User: What chemical problem does this site on ribonuclease VapC, from an unclassified Candidatus Omnitrophota organism, pose for an antibody Fv?

Target sequence: MTFLDTNVILRYFVWDDPVKGERARRLFARIHAGRERVMTSVLVVAEVVWVAESQYGYPKVKLIELLQRFLNTPNLEIDRKDLLLAAVNLFELQPIDFIDAYHAVLMQTLGIQQIYSYDTDFDHVAGLRRIEP

Starting Fv: VH: QVHLVQSGAEVKEPGSSVTVSCKASGGSLSDYGFSWVRQAPGQGLEWMGGIVPVFNVTTSAQRFQGRVTFTADESTTTVYMDLSSLRSDDTAVYYCARLEGEDVDPLHPFHKSRLDSWGQGTLVTVSS VL: EIVMTQSPATLSLSSGERATLSCRASRSVGYGVAWYQQKPGQAPRLLIYDASKLETGFSARFAGSGSGTEFTLTISSLQSEDSAIYYCQQFFPIDDPTFGQGTKVEIK

Co-folded model of the target and the binder:
Amino acid sequence: MTFLDTNVILRYFVWDDPVKGERARRLFARIHAGRERVMTSVLVVAEVVWVAESQYGYPKVKLIELLQRFLNTPNLEIDRKDLLLAAVNLFELQPIDFIDAYHAVLMQTLGIQQIYSYDTDFDHVAGLRRIEP
Amino acid sequence: QVHLVQSGAEVKEPGSSVTVSCKASGGSLSDYGFSWVRQAPGQGLEWMGGIVPVFNVTTSAQRFQGRVTFTADESTTTVYMDLSSLRSDDTAVYYCARLEGEDVDPLHPFHKSRLDSWGQGTLVTVSS
Amino acid sequence: EIVMTQSPATLSLSSGERATLSCRASRSVGYGVAWYQQKPGQAPRLLIYDASKLETGFSARFAGSGSGTEFTLTISSLQSEDSAIYYCQQFFPIDDPTFGQGTKVEIK
Repeated sequence: MTFLDTNVILRYFVWDDPVKGERARRLFARIHAGRERVMTSVLVVAEVVWVAESQYGYPKVKLIELLQRFLNTPNLEIDRKDLLLAAVNLFELQPIDFIDAYHAVLMQTLGIQQIYSYDTDFDHVAGLRRIEP
Repeated sequence: QVHLVQSGAEVKEPGSSVTVSCKASGGSLSDYGFSWVRQAPGQGLEWMGGIVPVFNVTTSAQRFQGRVTFTADESTTTVYMDLSSLRSDDTAVYYCARLEGEDVDPLHPFHKSRLDSWGQGTLVTVSS
Repeated sequence: EIVMTQSPATLSLSSGERATLSCRASRSVGYGVAWYQQKPGQAPRLLIYDASKLETGFSARFAGSGSGTEFTLTISSLQSEDSAIYYCQQFFPIDDPTFGQGTKVEIK
């Protein structure tokens, strides 16, 4: 079992370094074939999405495609991958960013209906009530 | 070596749909990706999207989102493009083209896209 | 969206001359460029891939070069059968693959 860090995933997502990108692609080919088992964290996934969007200008439609393909990679373990997949769906349907979508899904799973936030994006999520301190 | 044979020309009414087929002789679809490219009369090439059958992955170009669908039938080694809500500016020759198969990637199915085999093209005319 | 801009729009030359076709990407695409040749009434043919690799079945008179944002197709000694429209295409992962608008090469 090997931990998969942000910068390896990012090279594969954005292909900004063709040599490292190709090496990452070959690693993912081994993961797909069952020759490697890897894990990563929700924090790594969130970082990859944020960097691809903010630094590389990836549009939401492209991020959703990449996230769905990445999260469905066999032999890749992520704690609460089910929440990540649900967050991708909410990210697609509502005008909120991916991290907010993940937290909205987490709150719904835990039965938490209120959030302290200055971010009015949460007003778009059914069943959540945004309040300010 | 691989021949891509497309269905025949079609004349369509505005608002209708068209299906163009592309039969890949001499092999299995599972080793390849397929792109669709169109060319309006006297105009350049426009990538429409494609399908990678082995991964069951499709991608549509942003301008065709909601109007185009790509499917594959391994039993007949045929891929299909369905374009709906036709307009007069959809009049074009529609090509299927094969992606180099050994570098097909599940994350970026078209990023190593070199279209080394092309069908003969299908003229779709949308009357005004 | 990555825009591919080709120049010139038309290149009219005599047989035996050197033709130089330019393709510029609106952002870096590394080596992710292919060139296609299309003759009237025919499907495009892949000519160059990975910016500089010549496809089987084409003369070594064709050469591709460049990286990043600037790409060139050169025909070292233009022959009558080279009269066609040439398209560049990028396939960088951030966007859909896009084609340039084409350069028509004509023999005087």

Reply: The largely helical surface mixes greasy side chains, such as Phe13, Trp15 and Leu66, with charged ones, such as Glu22, Arg25 and Arg69. A binder has to cover the former without stranding the latter away from water. Every structure and outcome here is computed, so treat it as plausible but untested. Numbering is sequential along each chain; residues marked VH or VL are the binder's, and the rest are the target's.

User: If we swap VH Val57 to Ile and VL Phe92 to Leu, does the binder hold on any differently?

Reply: Yes, it is predicted to hold on better, and this candidate becomes the baseline. In CDR-H2, VH Ile57 rests against Arg69 as valine does, with an extra carbon that may cover the arginine's stem better. In CDR-L3, VL Leu92 gives up steady contact with Trp15, so the contacts don't readily explain the gain.

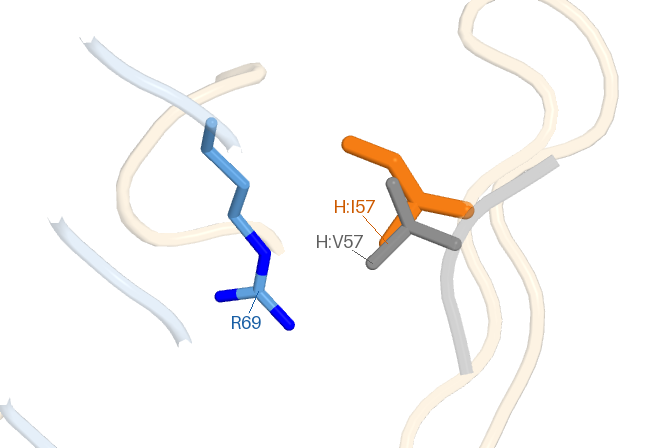
VH Val57 to Ile beside target Arg69, with the old side chain gray, the new one orange and target residues blue. These views use one predicted model apiece and draw its polar contacts as dashes; the text follows the consensus of the predictions, so the two can differ.

User: Are VH His111 to Tyr, VL Gly30 to Phe and VL Ile94 to Pro together an improvement or a regression?

Reply: A predicted improvement, and all three carry forward. In CDR-H3, VH Tyr111 keeps histidine's contact with Trp15, reaches Arg25 and hydrogen-bonds to Glu22, though VH Lys112 loses its salt bridge there. VL Phe30 gives CDR-L1 a contact with Pro18. VL Pro94 stays against Tyr58 and adds Lys62, including a backbone hydrogen bond. Broader coverage may be the reason, but no single substitution can take the credit.

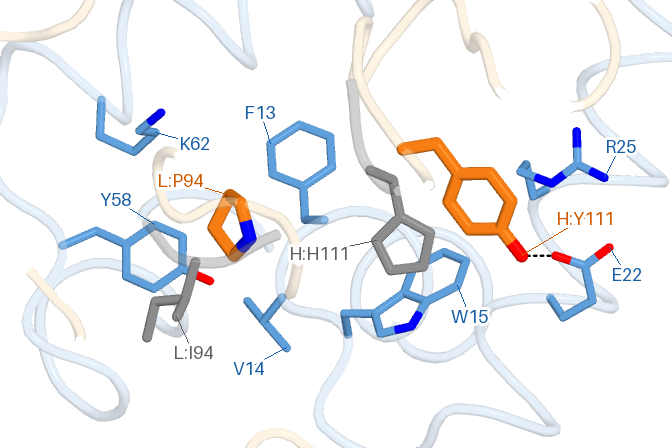
VL Ile94 to Pro and VH His111 to Tyr near target Trp15, Glu22, Arg25, Tyr58 and Lys62, with the old binder laid onto the new pose.

User: Say we engineer in VH Thr58 to Asp and VH Pro109 to Trp. Gain, loss or no real change?

Reply: A large predicted loss, so the baseline stays. VH Asp58 turns a glancing contact with Arg69 into a backbone hydrogen bond. But VH Trp109 only grazes that arginine, where proline sits snugly, and VH His108 loses Trp15. Proline's ring restricts the backbone, so it may help shape CDR-H3.

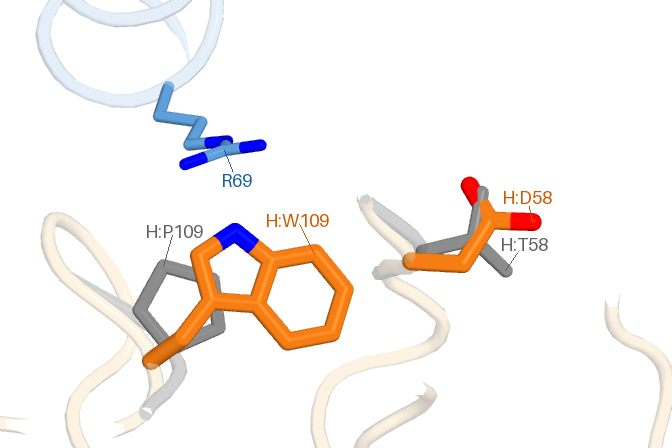
VH Pro109 to Trp and VH Thr58 to Asp beside target Arg69.

User: Do VH Pro109 to Gly, VL Phe30 to Tyr and VL Pro94 to Asp make a stronger binder?

Reply: No, it is expected to be weaker. VH Gly109 lets go of Arg69, and VH His108 slips off Tyr12 and Trp15, again suggesting that proline supports its neighbour. VL Tyr30 still meets Pro18. VL Asp94 keeps the backbone bond to Lys62, touches Val14 and hydrogen-bonds to Tyr58 instead of lying against it.

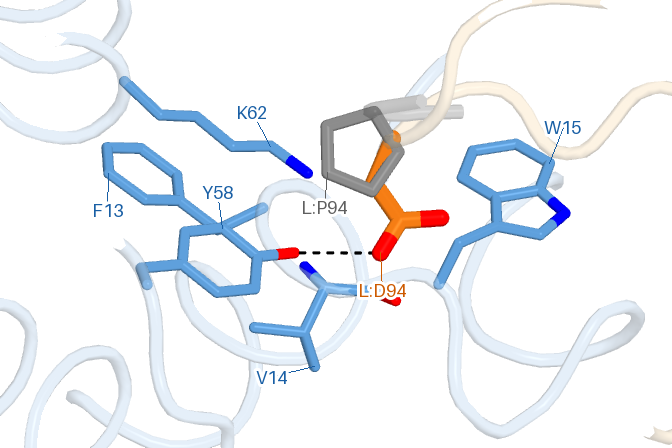
VL Pro94 to Asp among target Phe13, Val14, Trp15, Tyr58 and Lys62.

User: How would you classify VH His108 to Trp, VL Leu92 to Phe and VL Pro93 to Asp: affinity-enhancing, affinity-reducing or neutral?

Reply: Strongly affinity-reducing, by prediction. VH His108 hydrogen-bonds to the backbone of Tyr12 and Phe13; tryptophan keeps only the Tyr12 bond and trades Trp15 for Tyr58 and Leu66. VL Asp93 exchanges proline's Trp15 contact for a salt bridge with Lys62, while VL Phe92 meets Tyr58. The whole binder shifts, perhaps to accommodate the larger ring.

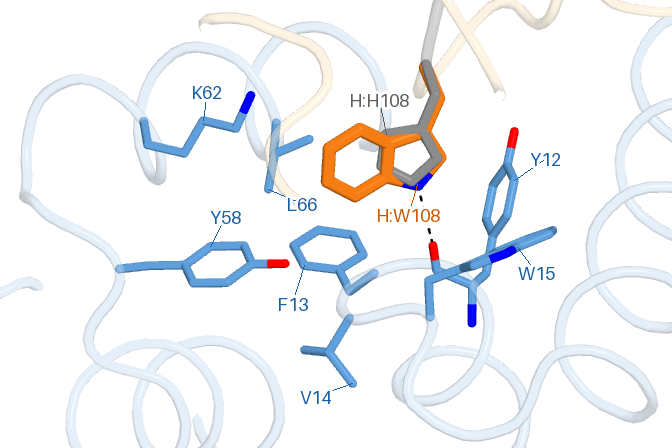
VH His108 to Trp near target Tyr12, Phe13, Trp15, Tyr58 and Leu66.

User: With VH Leu107 to Tyr, VH Tyr111 to Arg and VL Leu92 to Gln, does the grip change?

Reply: Yes, the modelled grip is far weaker. VH Leu107 nestles against Tyr12, Phe13 and Leu66. Tyrosine leaves the latter two, reaching Phe28 and Phe70 and hydrogen-bonding to His32 and Thr73. VH Arg111 forms a salt bridge with Glu22 but brings positive charge close to Arg25, which may offset it. VL Gln92 remains peripheral.

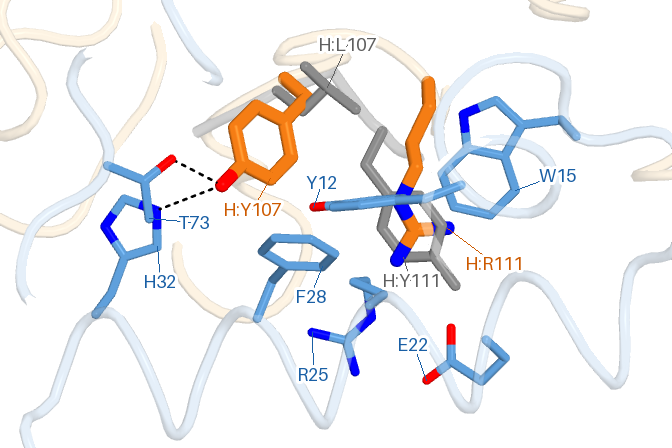
VH Leu107 to Tyr and VH Tyr111 to Arg near target Tyr12, Trp15, Glu22, Arg25, His32 and Thr73.

User: Is a candidate with VH His108 to Val and VL Phe30 to Trp a step forward or back?

Reply: A long step back in predicted binding. Valine's side chain cannot hydrogen-bond, so VH Val108 loses the links to the target backbone and touches only Tyr12. VL Trp30 spreads from Pro18 onto Asp16 and Asp17, and CDR-H2 gains hydrogen bonds, but these apparently don't compensate.

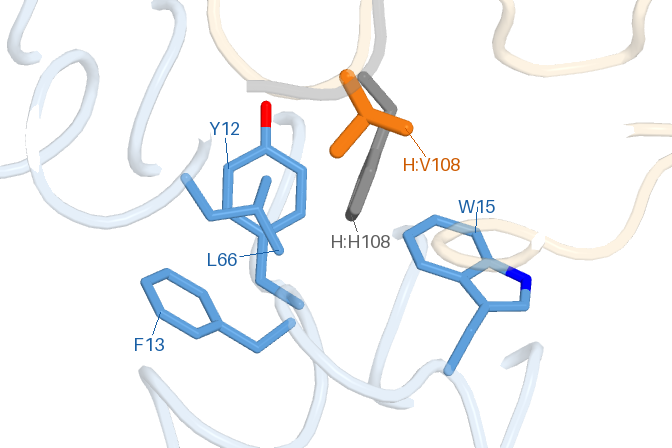
VH His108 to Val near target Tyr12, Phe13, Trp15 and Leu66.

User: Suppose we change VH Leu107 to Val and VH Tyr111 to Thr. Does binding gain or lose?

Reply: It is computed to lose heavily. VH Val107 keeps Tyr12 and the backbone bond to Arg69 but no longer reaches Phe13 or Leu66. VH Thr111 drops tyrosine's contacts with Trp15, Glu22 and Arg25. Both side chains seem too short for their sites.

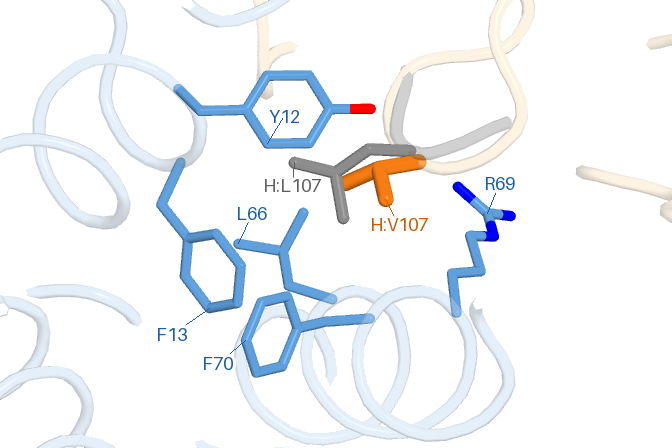
VH Leu107 to Val near target Tyr12, Phe13, Leu66, Arg69 and Phe70.

User: Is the variant with VH Thr59 to Ala and VH Leu107 to Phe a tighter binder?

Reply: No, the prediction is much weaker binding. VH Phe107 keeps leucine's partners and adds side-chain contact with Arg69 and Phe70, while VH Thr59 has only faint contacts to lose. The contacts explain little here, although VH His108 no longer lies against Phe13, hinting that the ring displaces its neighbour.

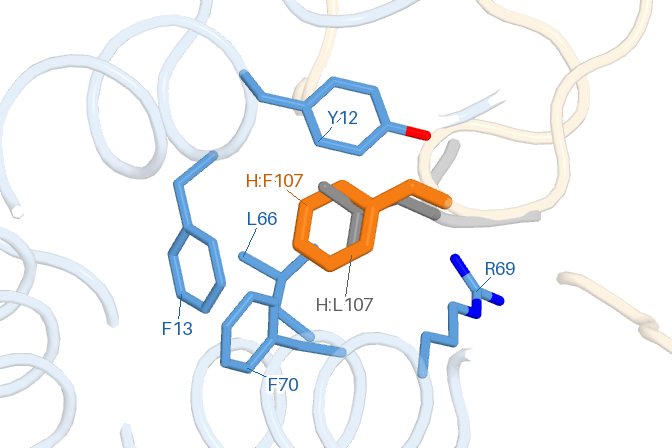
VH Leu107 to Phe near target Tyr12, Phe13, Leu66, Arg69 and Phe70.

User: Do VH His108 to Tyr and VL Leu92 to Thr enhance affinity, reduce it or leave it alone?

Reply: They reduce predicted affinity. VH Tyr108 keeps Trp15 and the bond to Phe13's backbone, and gains Leu66 and a hydrogen bond to Tyr58, but loses Tyr12. VL Thr92 gives up an already marginal contact. Of the residues tried at VH 108, only histidine bonds to the backbone of both Tyr12 and Phe13, which may be its advantage.

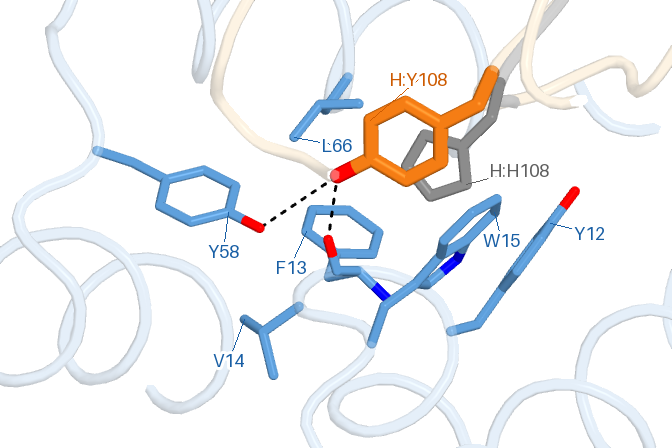
VH His108 to Tyr near target Tyr12, Phe13, Trp15, Tyr58 and Leu66.

User: If we put in VH Pro109 to Arg and VL Leu92 to Val, does the hold differ?

Reply: Yes, it is predicted to be far poorer. The binder's placement is too uncertain to read contacts from. Arginine could be repelled by Arg69, which proline touches, but the uncharged replacements also appear in weaker candidates, so losing proline itself may matter.

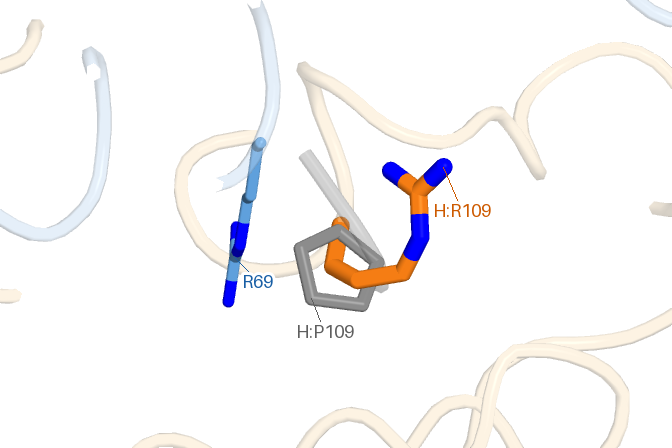
VH Pro109 to Arg with target Arg69.

User: Against the baseline, are VH Pro106 to Phe, VL Gly32 to Phe and VL Leu92 to Phe an improvement or a regression?

Reply: A modelled improvement, and this becomes the baseline. VH Phe106 extends from proline's partner His32 to Arg69, Asn72 and Thr73. VL Phe32 reaches Trp15 and Pro18, which glycine does not, and VL Phe92 restores the starting contact with Trp15. VL Pro94 loses Tyr58, while VH Leu107 gains a backbone bond to Tyr12. The rings plausibly bury more exposed surface, though their separate shares are unknown.

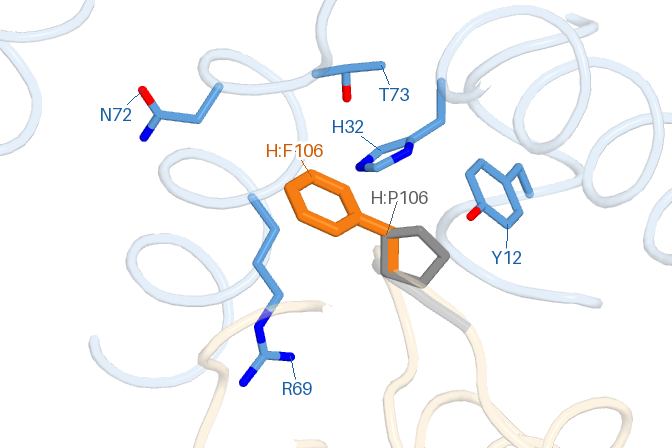
VH Pro106 to Phe near target Tyr12, His32, Arg69, Asn72 and Thr73.

User: Say we introduce VH Asp105 to Trp, VH Phe106 to Tyr and VH Leu107 to Asp. Gain, loss or neither?

Reply: A large expected loss, with no reliable placement of the binder. In the baseline, VH Asp105 hydrogen-bonds to Tyr12 and lies against Arg25, VH Phe106 covers the His32 patch, and VH Leu107 sits among greasy side chains. Burying aspartate there would probably be costly, but any of these substitutions could contribute.

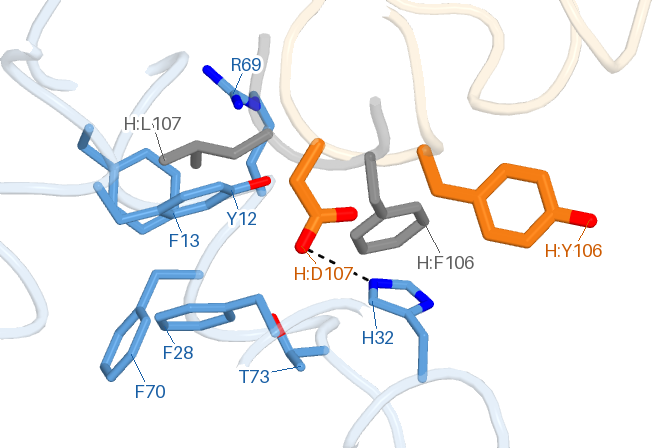
VH Leu107 to Asp and VH Phe106 to Tyr with target Tyr12, Phe13, His32, Arg69 and Phe70.

User: Do VH Phe106 to Trp and VL Phe92 to Arg give stronger binding?

Reply: No, predicted binding is about the same, so the baseline stays. VH Trp106 covers the same patch as phenylalanine and hydrogen-bonds to Thr73 and Arg69's backbone. VL Arg92 replaces ring contact on Trp15 with bonds to the backbone of Val14 and Trp15. Elsewhere, VH Thr59 and VH Tyr111 lose bonds to Arg69 and Arg25 respectively, so gains and losses may cancel.

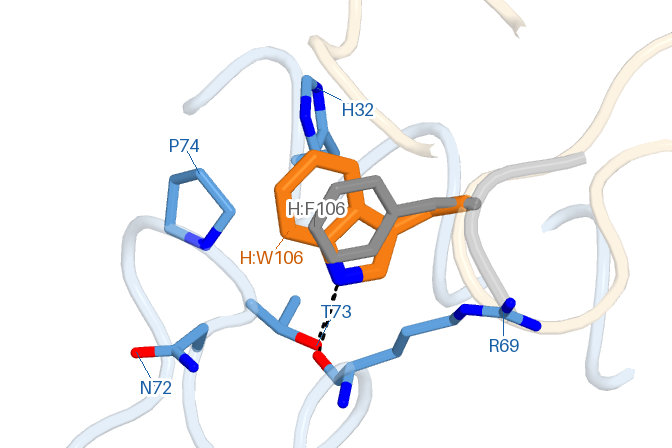
VH Phe106 to Trp near target His32, Arg69, Asn72, Thr73 and Pro74.

User: Would you class VH Leu107 to Met with VH Tyr111 to Lys as enhancing, reducing or neutral?

Reply: Sharply reducing, in the predictions. VH Met107 keeps leucine's contacts, though VH Phe106 loses Thr73 and VH His108 no longer rests on Tyr12. VH Lys111 replaces tyrosine's hydrogen bonds to Glu22 and Arg25 with a salt bridge to the former and a like charge beside the latter. That repulsion and the more flexible side chains may both cost something.

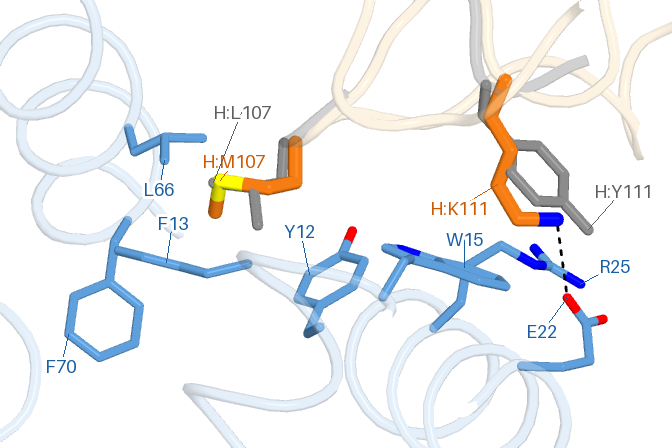
VH Leu107 to Met and VH Tyr111 to Lys near target Tyr12, Phe13, Trp15, Glu22, Arg25 and Leu66.

User: Which design comes out best overall?

Reply: The one carrying VH Ile57, Phe106 and Tyr111 with VL Phe30, Phe32 and Pro94, and with VL 92 back at phenylalanine. Its predicted binding is far better than the start's, and its interface is modelled with confidence.

Final Fv: VH: QVHLVQSGAEVKEPGSSVTVSCKASGGSLSDYGFSWVRQAPGQGLEWMGGIVPVFNITTSAQRFQGRVTFTADESTTTVYMDLSSLRSDDTAVYYCARLEGEDVDFLHPFYKSRLDSWGQGTLVTVSS VL: EIVMTQSPATLSLSSGERATLSCRASRSVFYFVAWYQQKPGQAPRLLIYDASKLETGFSARFAGSGSGTEFTLTISSLQSEDSAIYYCQQFFPPDDPTFGQGTKVEIK

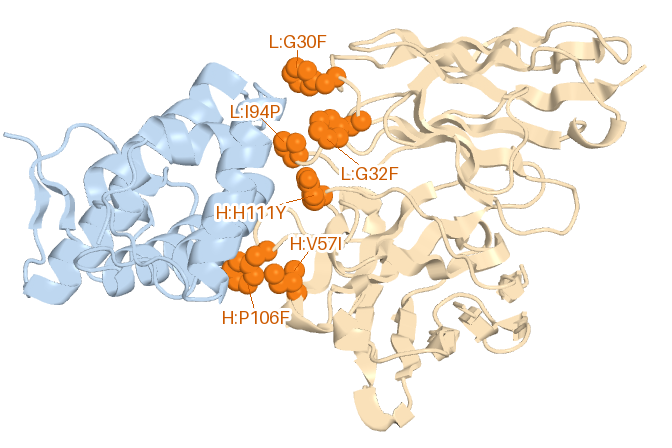
The whole final complex, with the target pale blue, the binder pale orange and side chains that differ from the start as orange spheres.

User: What does this target want from a binder?

Reply: The predictions favor a CDR-H3 core with VH Asp105 at Tyr12 and Arg25, VH Leu107 fitted among Tyr12, Phe13, Leu66 and Phe70, VH His108 bonded to the target backbone, and VH Pro109 against Arg69. Around it, they favor aromatic rings: phenylalanine or tryptophan at VH 106, a neutral, hydrogen-bonding tyrosine at VH 111 between Glu22 and Arg25, and VL phenylalanines over Trp15 and Pro18. VH Ile57 and VL Pro94 complete the rim, and VL 92 seems comparatively tolerant.

They disfavor reshaping VH 107 to 109, putting charge into the greasy patch, and shortening VH 111 or making it positive. Since substitutions always come in groups, these preferences are inferences, but extra contacts or a new salt bridge repeatedly fail to rescue a candidate with an altered core.